# Substitutions in a minibinder against phosphoheptose isomerase 2

The target is phosphoheptose isomerase 2 from Campylobacter jejuni subsp. jejuni serotype O:2.

Target sequence: MENLNSYIKGHFADSILVKEQILKDENLITLIKNASLEVIKAYKNGNKTLLAGNGGSAADAQHIAGEFVSRFYFDRPGIASIALTTDTSILTAIGNDYGYENLFARQVQAQGVKGDVFIGISTSGNSKNILKALEFCKQKEIISIGLSGASGGAMNELCDYCIKVPSTCTPRIQEAHILIGHIICAIVEEELFGKGFSCKQ

Starting binder sequence: GSPGYRPFTPAEKVEFSALLARLKALNERSNALVAEEKAETGVTNSEAAFILDDPDADDSGFSPEMQAVHAEFLEVREKARNMILAQFDPDNQ

Folding the sequences together gives this model.
Amino acid sequence: MENLNSYIKGHFADSILVKEQILKDENLITLIKNASLEVIKAYKNGNKTLLAGNGGSAADAQHIAGEFVSRFYFDRPGIASIALTTDTSILTAIGNDYGYENLFARQVQAQGVKGDVFIGISTSGNSKNILKALEFCKQKEIISIGLSGASGGAMNELCDYCIKVPSTCTPRIQEAHILIGHIICAIVEEELFGKGFSCKQ
Amino acid sequence: GSPGYRPFTPAEKVEFSALLARLKALNERSNALVAEEKAETGVTNSEAAFILDDPDADDSGFSPEMQAVHAEFLEVREKARNMILAQFDPDNQ
Repeated sequence: MENLNSYIKGHFADSILVKEQILKDENLITLIKNASLEVIKAYKNGNKTLLAGNGGSAADAQHIAGEFVSRFYFDRPGIASIALTTDTSILTAIGNDYGYENLFARQVQAQGVKGDVFIGISTSGNSKNILKALEFCKQKEIISIGLSGASGGAMNELCDYCIKVPSTCTPRIQEAHILIGHIICAIVEEELFGKGFSCKQ
Repeated sequence: GSPGYRPFTPAEKVEFSALLARLKALNERSNALVAEEKAETGVTNSEAAFILDDPDADDSGFSPEMQAVHAEFLEVREKARNMILAQFDPDNQ
């Protein structure tokens, strides 16, 4: 093994390379923009966001929901956001009664309404409980945004917007996912409560 | 002098951009090959998407074309990664 400093720098270089690829991918930038515009539209219509993921992506879902309900860059009213990953009673009841694959779909069925936005986070794009939630989104006319890795997996065929981070390495993908989540939060906050954007110039 | 950050030269920016474009193309080809296999066999080999970044992944179960995509992806990625690392070489002035 190289010395420990070089090992650490290598991880940063890997992370930088992913961000450089995103930065130079105009289609991906446009996709992030369009997904953000759907979230803005939902909030302007009195709708909400619902977020879900597994493991580290469950934490990401909770993290992003917190940015919406509390604040991100500046003081403003809370906006409706629910992480479907946090209520241990709901999670264990659904898991016990209906199985783990139905963990998020049941909550989308119970909590989601037409015009809401569901943000499903799956580094593989193939997490079964995320895919089942996306099927319910289609049935309920809930807009779906997927955050995935390079292939998009099965989420490609189910999401209205599938944001595919250009990596197959889970920690690198998750670093980019939280960055994209923060970007969406920043755009939404600025447009709803700030100066907004002049994207026609 | 002391170790420091060195930005890319204009020639290096062009080279780096070409490497990134190639990584994107190889990733798209990998996804297309998975889709082609699904259309032909009715079965998805989802593991292909997980191995592109992994030099130690066993790709012997994939088509020769997918193995070639994997090998080139690793080479291009390593070259781009080394360009990033060179910007932070302790011997830079």

All structures and binding effects described here are computed predictions, and none has been measured.

## 1. A49G and F50Y

What happens when two neighbours in the binder's second helix change through A49G and F50Y? Predicted affinity is about the same, so the starting design remains the current lead.

Binder Phe50 rests against target Ser124. Tyrosine keeps that contact and adds hydrogen bonds to the target's Ser124 backbone, Asn126 and, through its own backbone, Thr168. Gly49, however, only grazes target Ser151, where alanine's methyl group sat, and the first helix loses contacts with target Gln21, Lys24 and Asp25. Gains and losses may cancel.

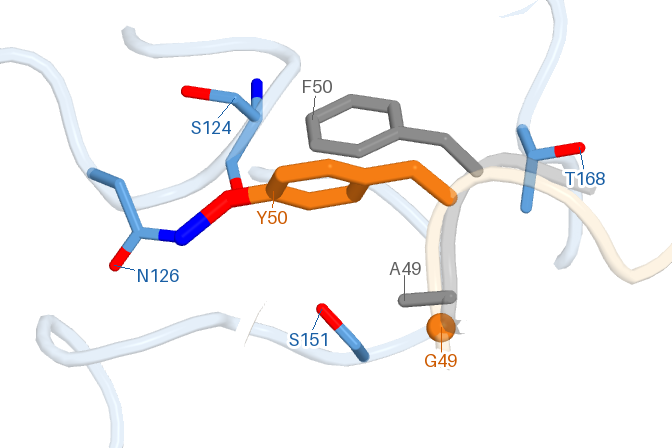
F50Y and A49G, with old side chains in gray, new ones in orange, and target Ser124, Asn126, Ser151 and Thr168 in blue. Only one of the repeated predictions is pictured each time, with dashes for its possible hydrogen bonds; the description keeps to bonds found in a majority of the models.

## 2. G4S and N31D

How does the binder respond to G4S in its opening loop and N31D in the first helix? Predicted affinity falls, and neither substitution is kept.

Binder Gly4 has no lasting target contact, whereas Asn31 hydrogen-bonds to the backbone of target Ala150 and lies against Ser151. Aspartate would bring a negative charge to this uncharged patch, which may be costly. The mutant cannot be placed reliably on the target, so this remains an inference.

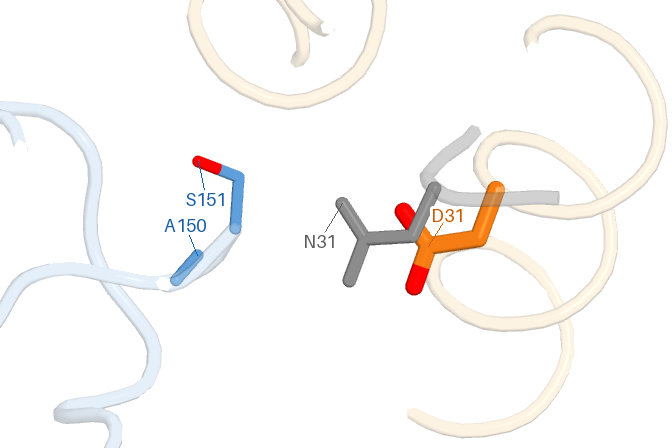
N31D beside target Ala150 and Ser151.

## 3. N31D and F50Q

And if N31D is paired with F50Q? Predicted affinity is again lower than for the starting design, which stays the current lead.

Besides altering the contact with target Ala150, this mutant replaces the aromatic ring beside target Ser124 with a flexible amide. Its binding arrangement is uncertain, and the two effects cannot be separated.

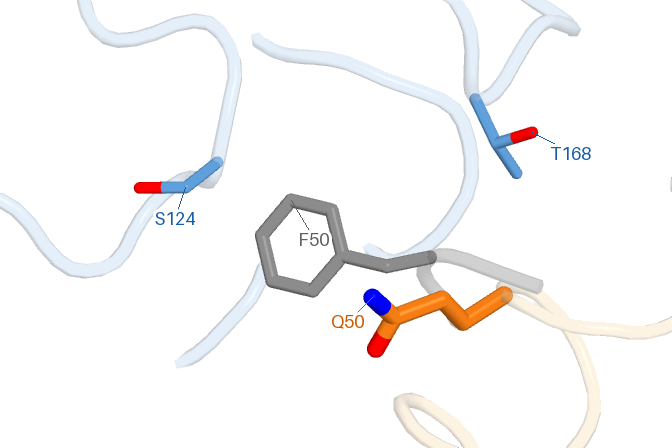
F50Q with target Ser124 and Thr168.

## 4. A80I and L85S

What do A80I and L85S do in the third helix? The pair is predicted to be damaging and is set aside.

In the current lead, Ala80 touches target Leu17, and Leu85 covers target Lys9 and Ala13. Branched isoleucine might crowd the first site, while small, polar serine would give up nonpolar surface at the second. There is no dependable model of this complex to check either idea.

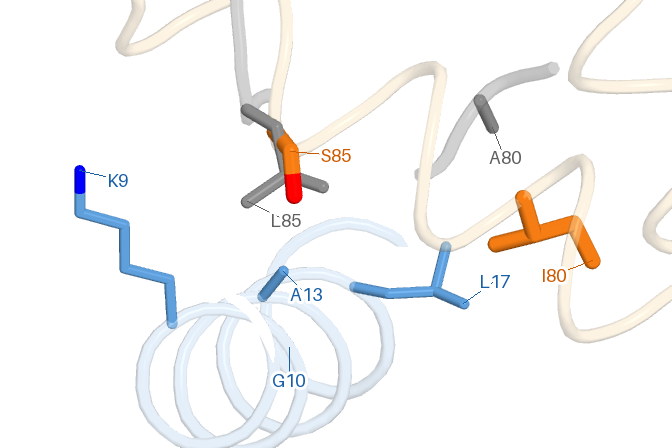
L85S and A80I near target Lys9, Gly10, Ala13 and Leu17.

## 5. L23M and N31W

Where do L23M and N31W, both in the first helix, leave the design? They are predicted to be tolerated, with no clear gain, and the current lead stands.

Methionine preserves the hydrophobic character of binder Leu23, which meets target Leu17. Tryptophan is far larger than Asn31, but is likewise neutral and able to donate a hydrogen bond. Position 31 may therefore accept bulk more readily than negative charge, although the placement of this mutant is unresolved.

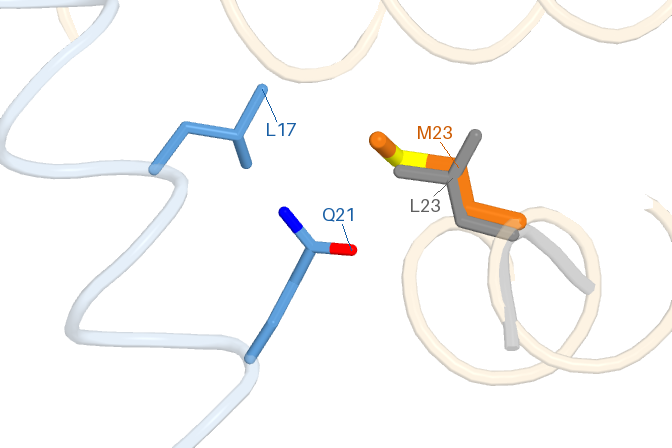
L23M with target Leu17 and Gln21.

## 6. K24R and I84M

What follows from K24R in the first helix and I84M in the third? Predicted affinity decreases, so both are dropped.

Binder Lys24 forms a salt bridge with target Asp25, and binder Ile84 nestles among target Ala13, Ile16 and Leu17. The substitutions preserve charge and hydrophobicity, respectively, so shape may matter at one or both sites. The modelled complex is too uncertain to say which.

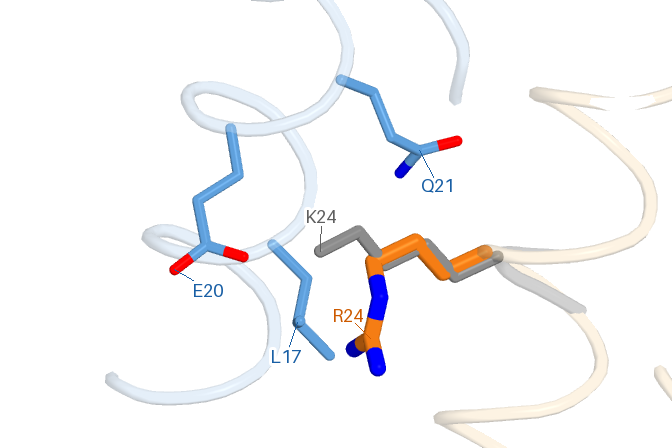
K24R, with the old binder superimposed on the new pose, near target Leu17, Glu20 and Gln21.

## 7. K13A and R77K

How about K13A in the first helix with R77K in the third? Predicted affinity rises slightly, and this mutant becomes the current lead.

Binder position 13 makes no persistent contact as either residue. Lys77 keeps the salt bridge that arginine made with target Asp14, and binder Asp53 gains a packing contact with target Cys169. These modest differences do not clearly explain the gain.

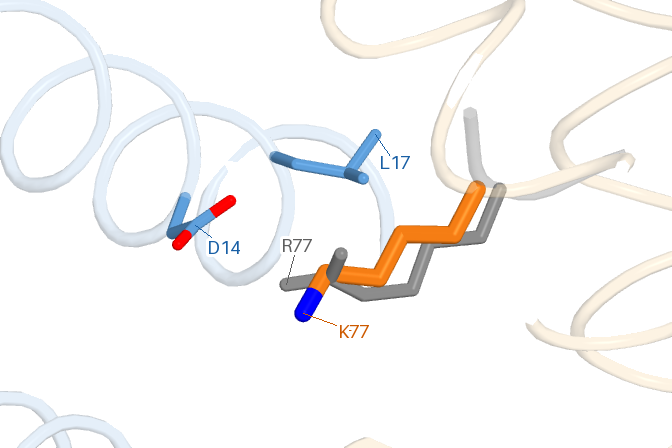
R77K beside target Asp14 and Leu17.

## 8. V14A and F50Y

What does F50Y do when its partner is V14A, in the first helix? Predicted affinity is essentially unchanged, and the pair is not carried forward.

Neither valine nor alanine at binder position 14 engages the target steadily. Tyr50 leans on target Ser124 as phenylalanine does, this time without extra hydrogen bonds, and binder Asp53 loses its packing against target Cys169. The added hydroxyl seems to offer no dependable benefit.

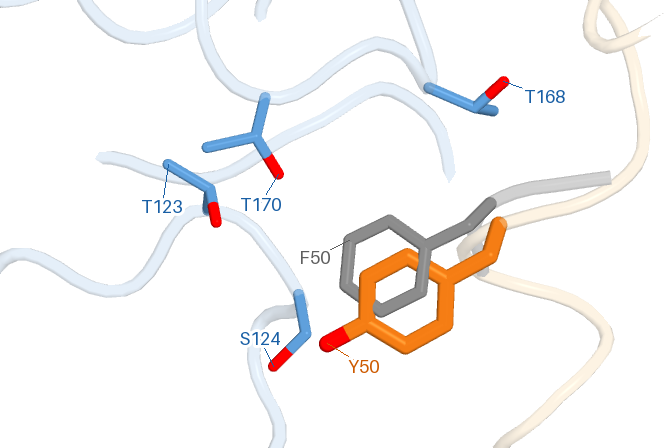
F50Y among target Thr123, Ser124, Thr168 and Thr170.

## 9. A21D and F50Q

What comes of combining A21D, in the first helix, with F50Q? Predicted affinity is higher, making this mutant the current lead.

Binder Ala21 had no stable partner, but aspartate forms a salt bridge with target Lys24. Gln50 gives up the contact with target Ser124, and binder Asp53 loses some contacts with target Thr168 and Cys169. The new charge pair plausibly outweighs those losses, though no mutant tests it alone.

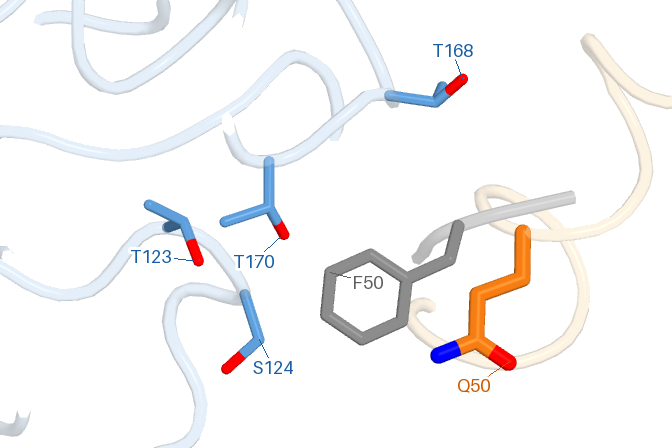
F50Q among target Thr123, Ser124, Thr168 and Thr170.

## 10. T44Y and S46E

How does the design fare with T44Y in a loop and S46E in the adjoining second helix? Predicted affinity increases greatly, and both substitutions join the current lead.

Binder Thr44 had no regular contact, whereas the longer tyrosine hydrogen-bonds to target Ser151. Binder Ser46 only brushed target Ser124 and Asn126, while glutamate settles against Asn126. Binder Asp53 also picks up hydrogen bonds to target Ser167 and Thr168. Longer polar side chains appear to bridge the gap to these target loops, but the credit belongs to the pair.

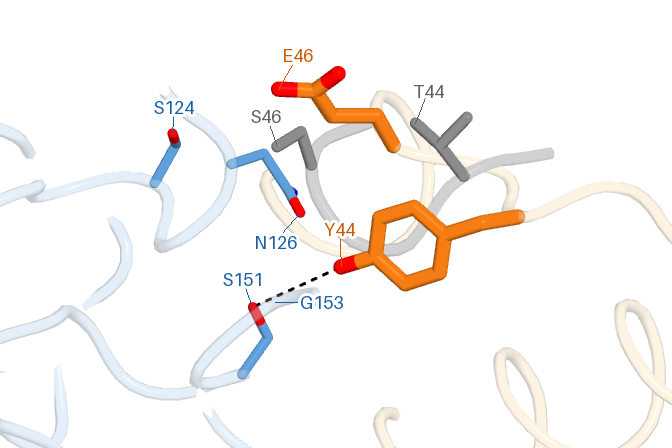
S46E and T44Y with target Ser124, Asn126, Ser151 and Gly153.

## 11. E46Q and R81Y

What is the effect of E46Q together with R81Y in the third helix? Predicted affinity falls sharply, and the current lead is retained.

Tyr81 keeps arginine's contact with target Gly10 and adds Ala13, but cannot form the salt bridge to Asp14. Binder Lys77 pairs with that aspartate instead, while binder Asp53 brings a like charge close to it. Gln46 only skims target Ser124 and Asn126. Poorer electrostatics around Asp14 and a looser fit at Asn126 may both contribute.

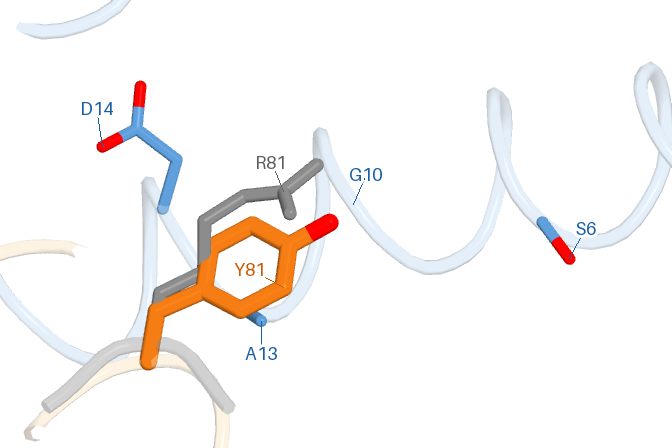
R81Y near target Ser6, Gly10, Ala13 and Asp14.

## 12. L20N and D21E

What if adjacent first-helix residues change through L20N and D21E? This is predicted to be severely damaging, and the mutant is discarded.

Binder Leu20 lies against target Glu20 and Lys24, whose side chains have nonpolar stretches. Polar asparagine makes only glancing contact there. Glu21 retains the negative charge yet loses the salt bridge to target Lys24, and binder Leu23 loses touch with target Leu17. This stretch probably depends on both hydrophobic packing and the placement of charge.

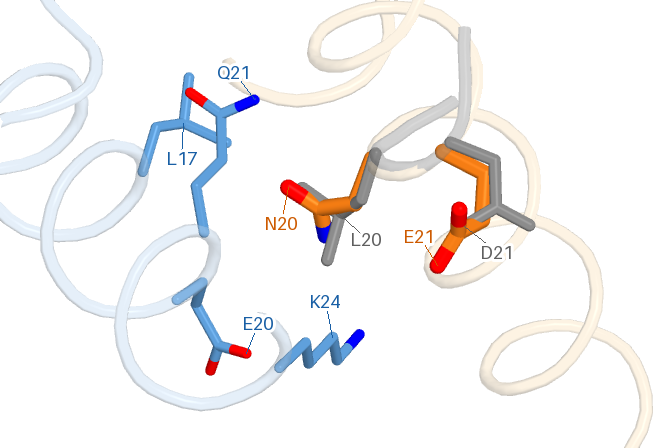
L20N and D21E facing target Leu17, Glu20, Gln21 and Lys24.

## 13. N27M and N31D

How do N27M and N31D, one helical turn apart, act together? Predicted affinity is lower, so the current lead stays.

Binder Asn27 hardly reaches target Ala150, whereas methionine fits against Ala150 and Pro166. Polar contacts also appear, including a salt bridge from binder Lys38 to target Glu157. But Asp31 loses the hydrogen bond to the Ala150 backbone, and binder Phe16 and Leu23 lose contact with target Leu17 and Gln21, respectively. Any benefit from methionine may be masked.

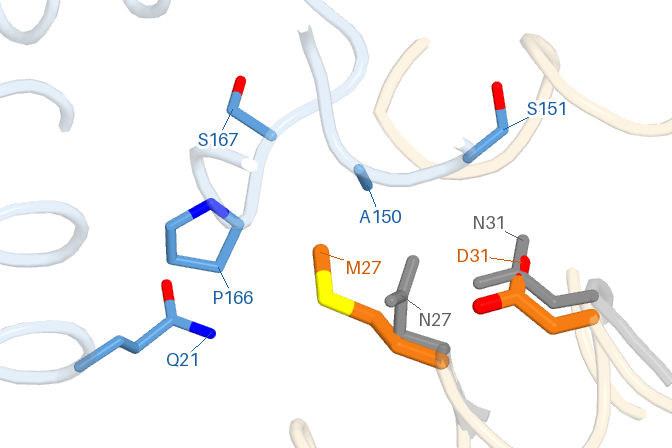
N27M and N31D with target Gln21, Ala150, Ser151, Pro166 and Ser167.

## 14. N31D and E46S

What happens when N31D accompanies E46S, a return to serine? Predicted affinity decreases steeply, and neither substitution is adopted.

Asp31 again lacks the hydrogen bond to target Ala150 and scarcely meets Ser151, while Ser46 makes only faint contact with target Asn126. Both mutants that replace binder Glu46 show large predicted losses, suggesting that it matters, although each carries a second substitution.

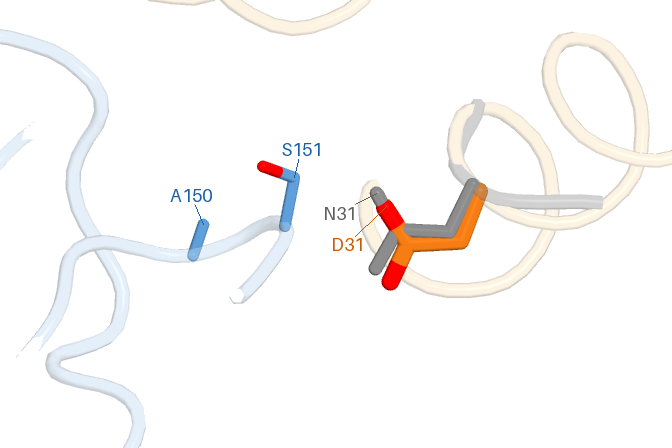
N31D next to target Ala150 and Ser151.

## What does this target want from a binder?

The best design overall is mutant 10, which carries K13A, A21D, T44Y, S46E, F50Q and R77K. Its predicted affinity is far higher than that of the starting design, and its interface is modelled with moderate confidence.

Final binder sequence: GSPGYRPFTPAEAVEFSALLDRLKALNERSNALVAEEKAETGVYNEEAAQILDDPDADDSGFSPEMQAVHAEFLEVKEKARNMILAQFDPDNQ

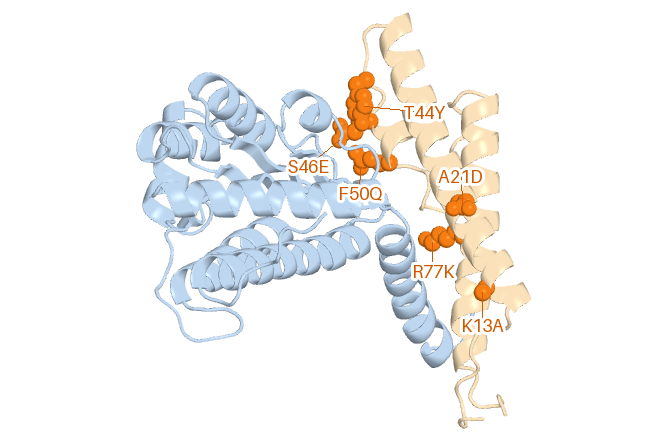
The whole final complex, with the target in pale blue, the binder in pale orange and side chains that differ from the start as orange spheres.

Along the target's helical surface, the predictions favor hydrophobic binder residues: Phe16, Leu20, Leu23, Ile84 and Leu85, with a small Ala80. Complementary charges flank them, as binder Asp21, Lys24 and Arg81 pair with target Lys24, Asp25 and Asp14, respectively.

At the target's loops, they favor polar side chains with enough reach: binder Asn31 at target Ala150, Tyr44 at Ser151, Glu46 at Asn126, and Asp53 at Ser167 and Thr168. Binder position 50 need not be aromatic.

The predictions most consistently disfavor aspartate at binder position 31. They also argue against replacing Glu46 or Arg81, putting small polar residues at 20 or 85, and assuming that conservative substitutions at 21, 24 or 84 are harmless. Because every mutant changes two residues, each of these preferences remains an inference.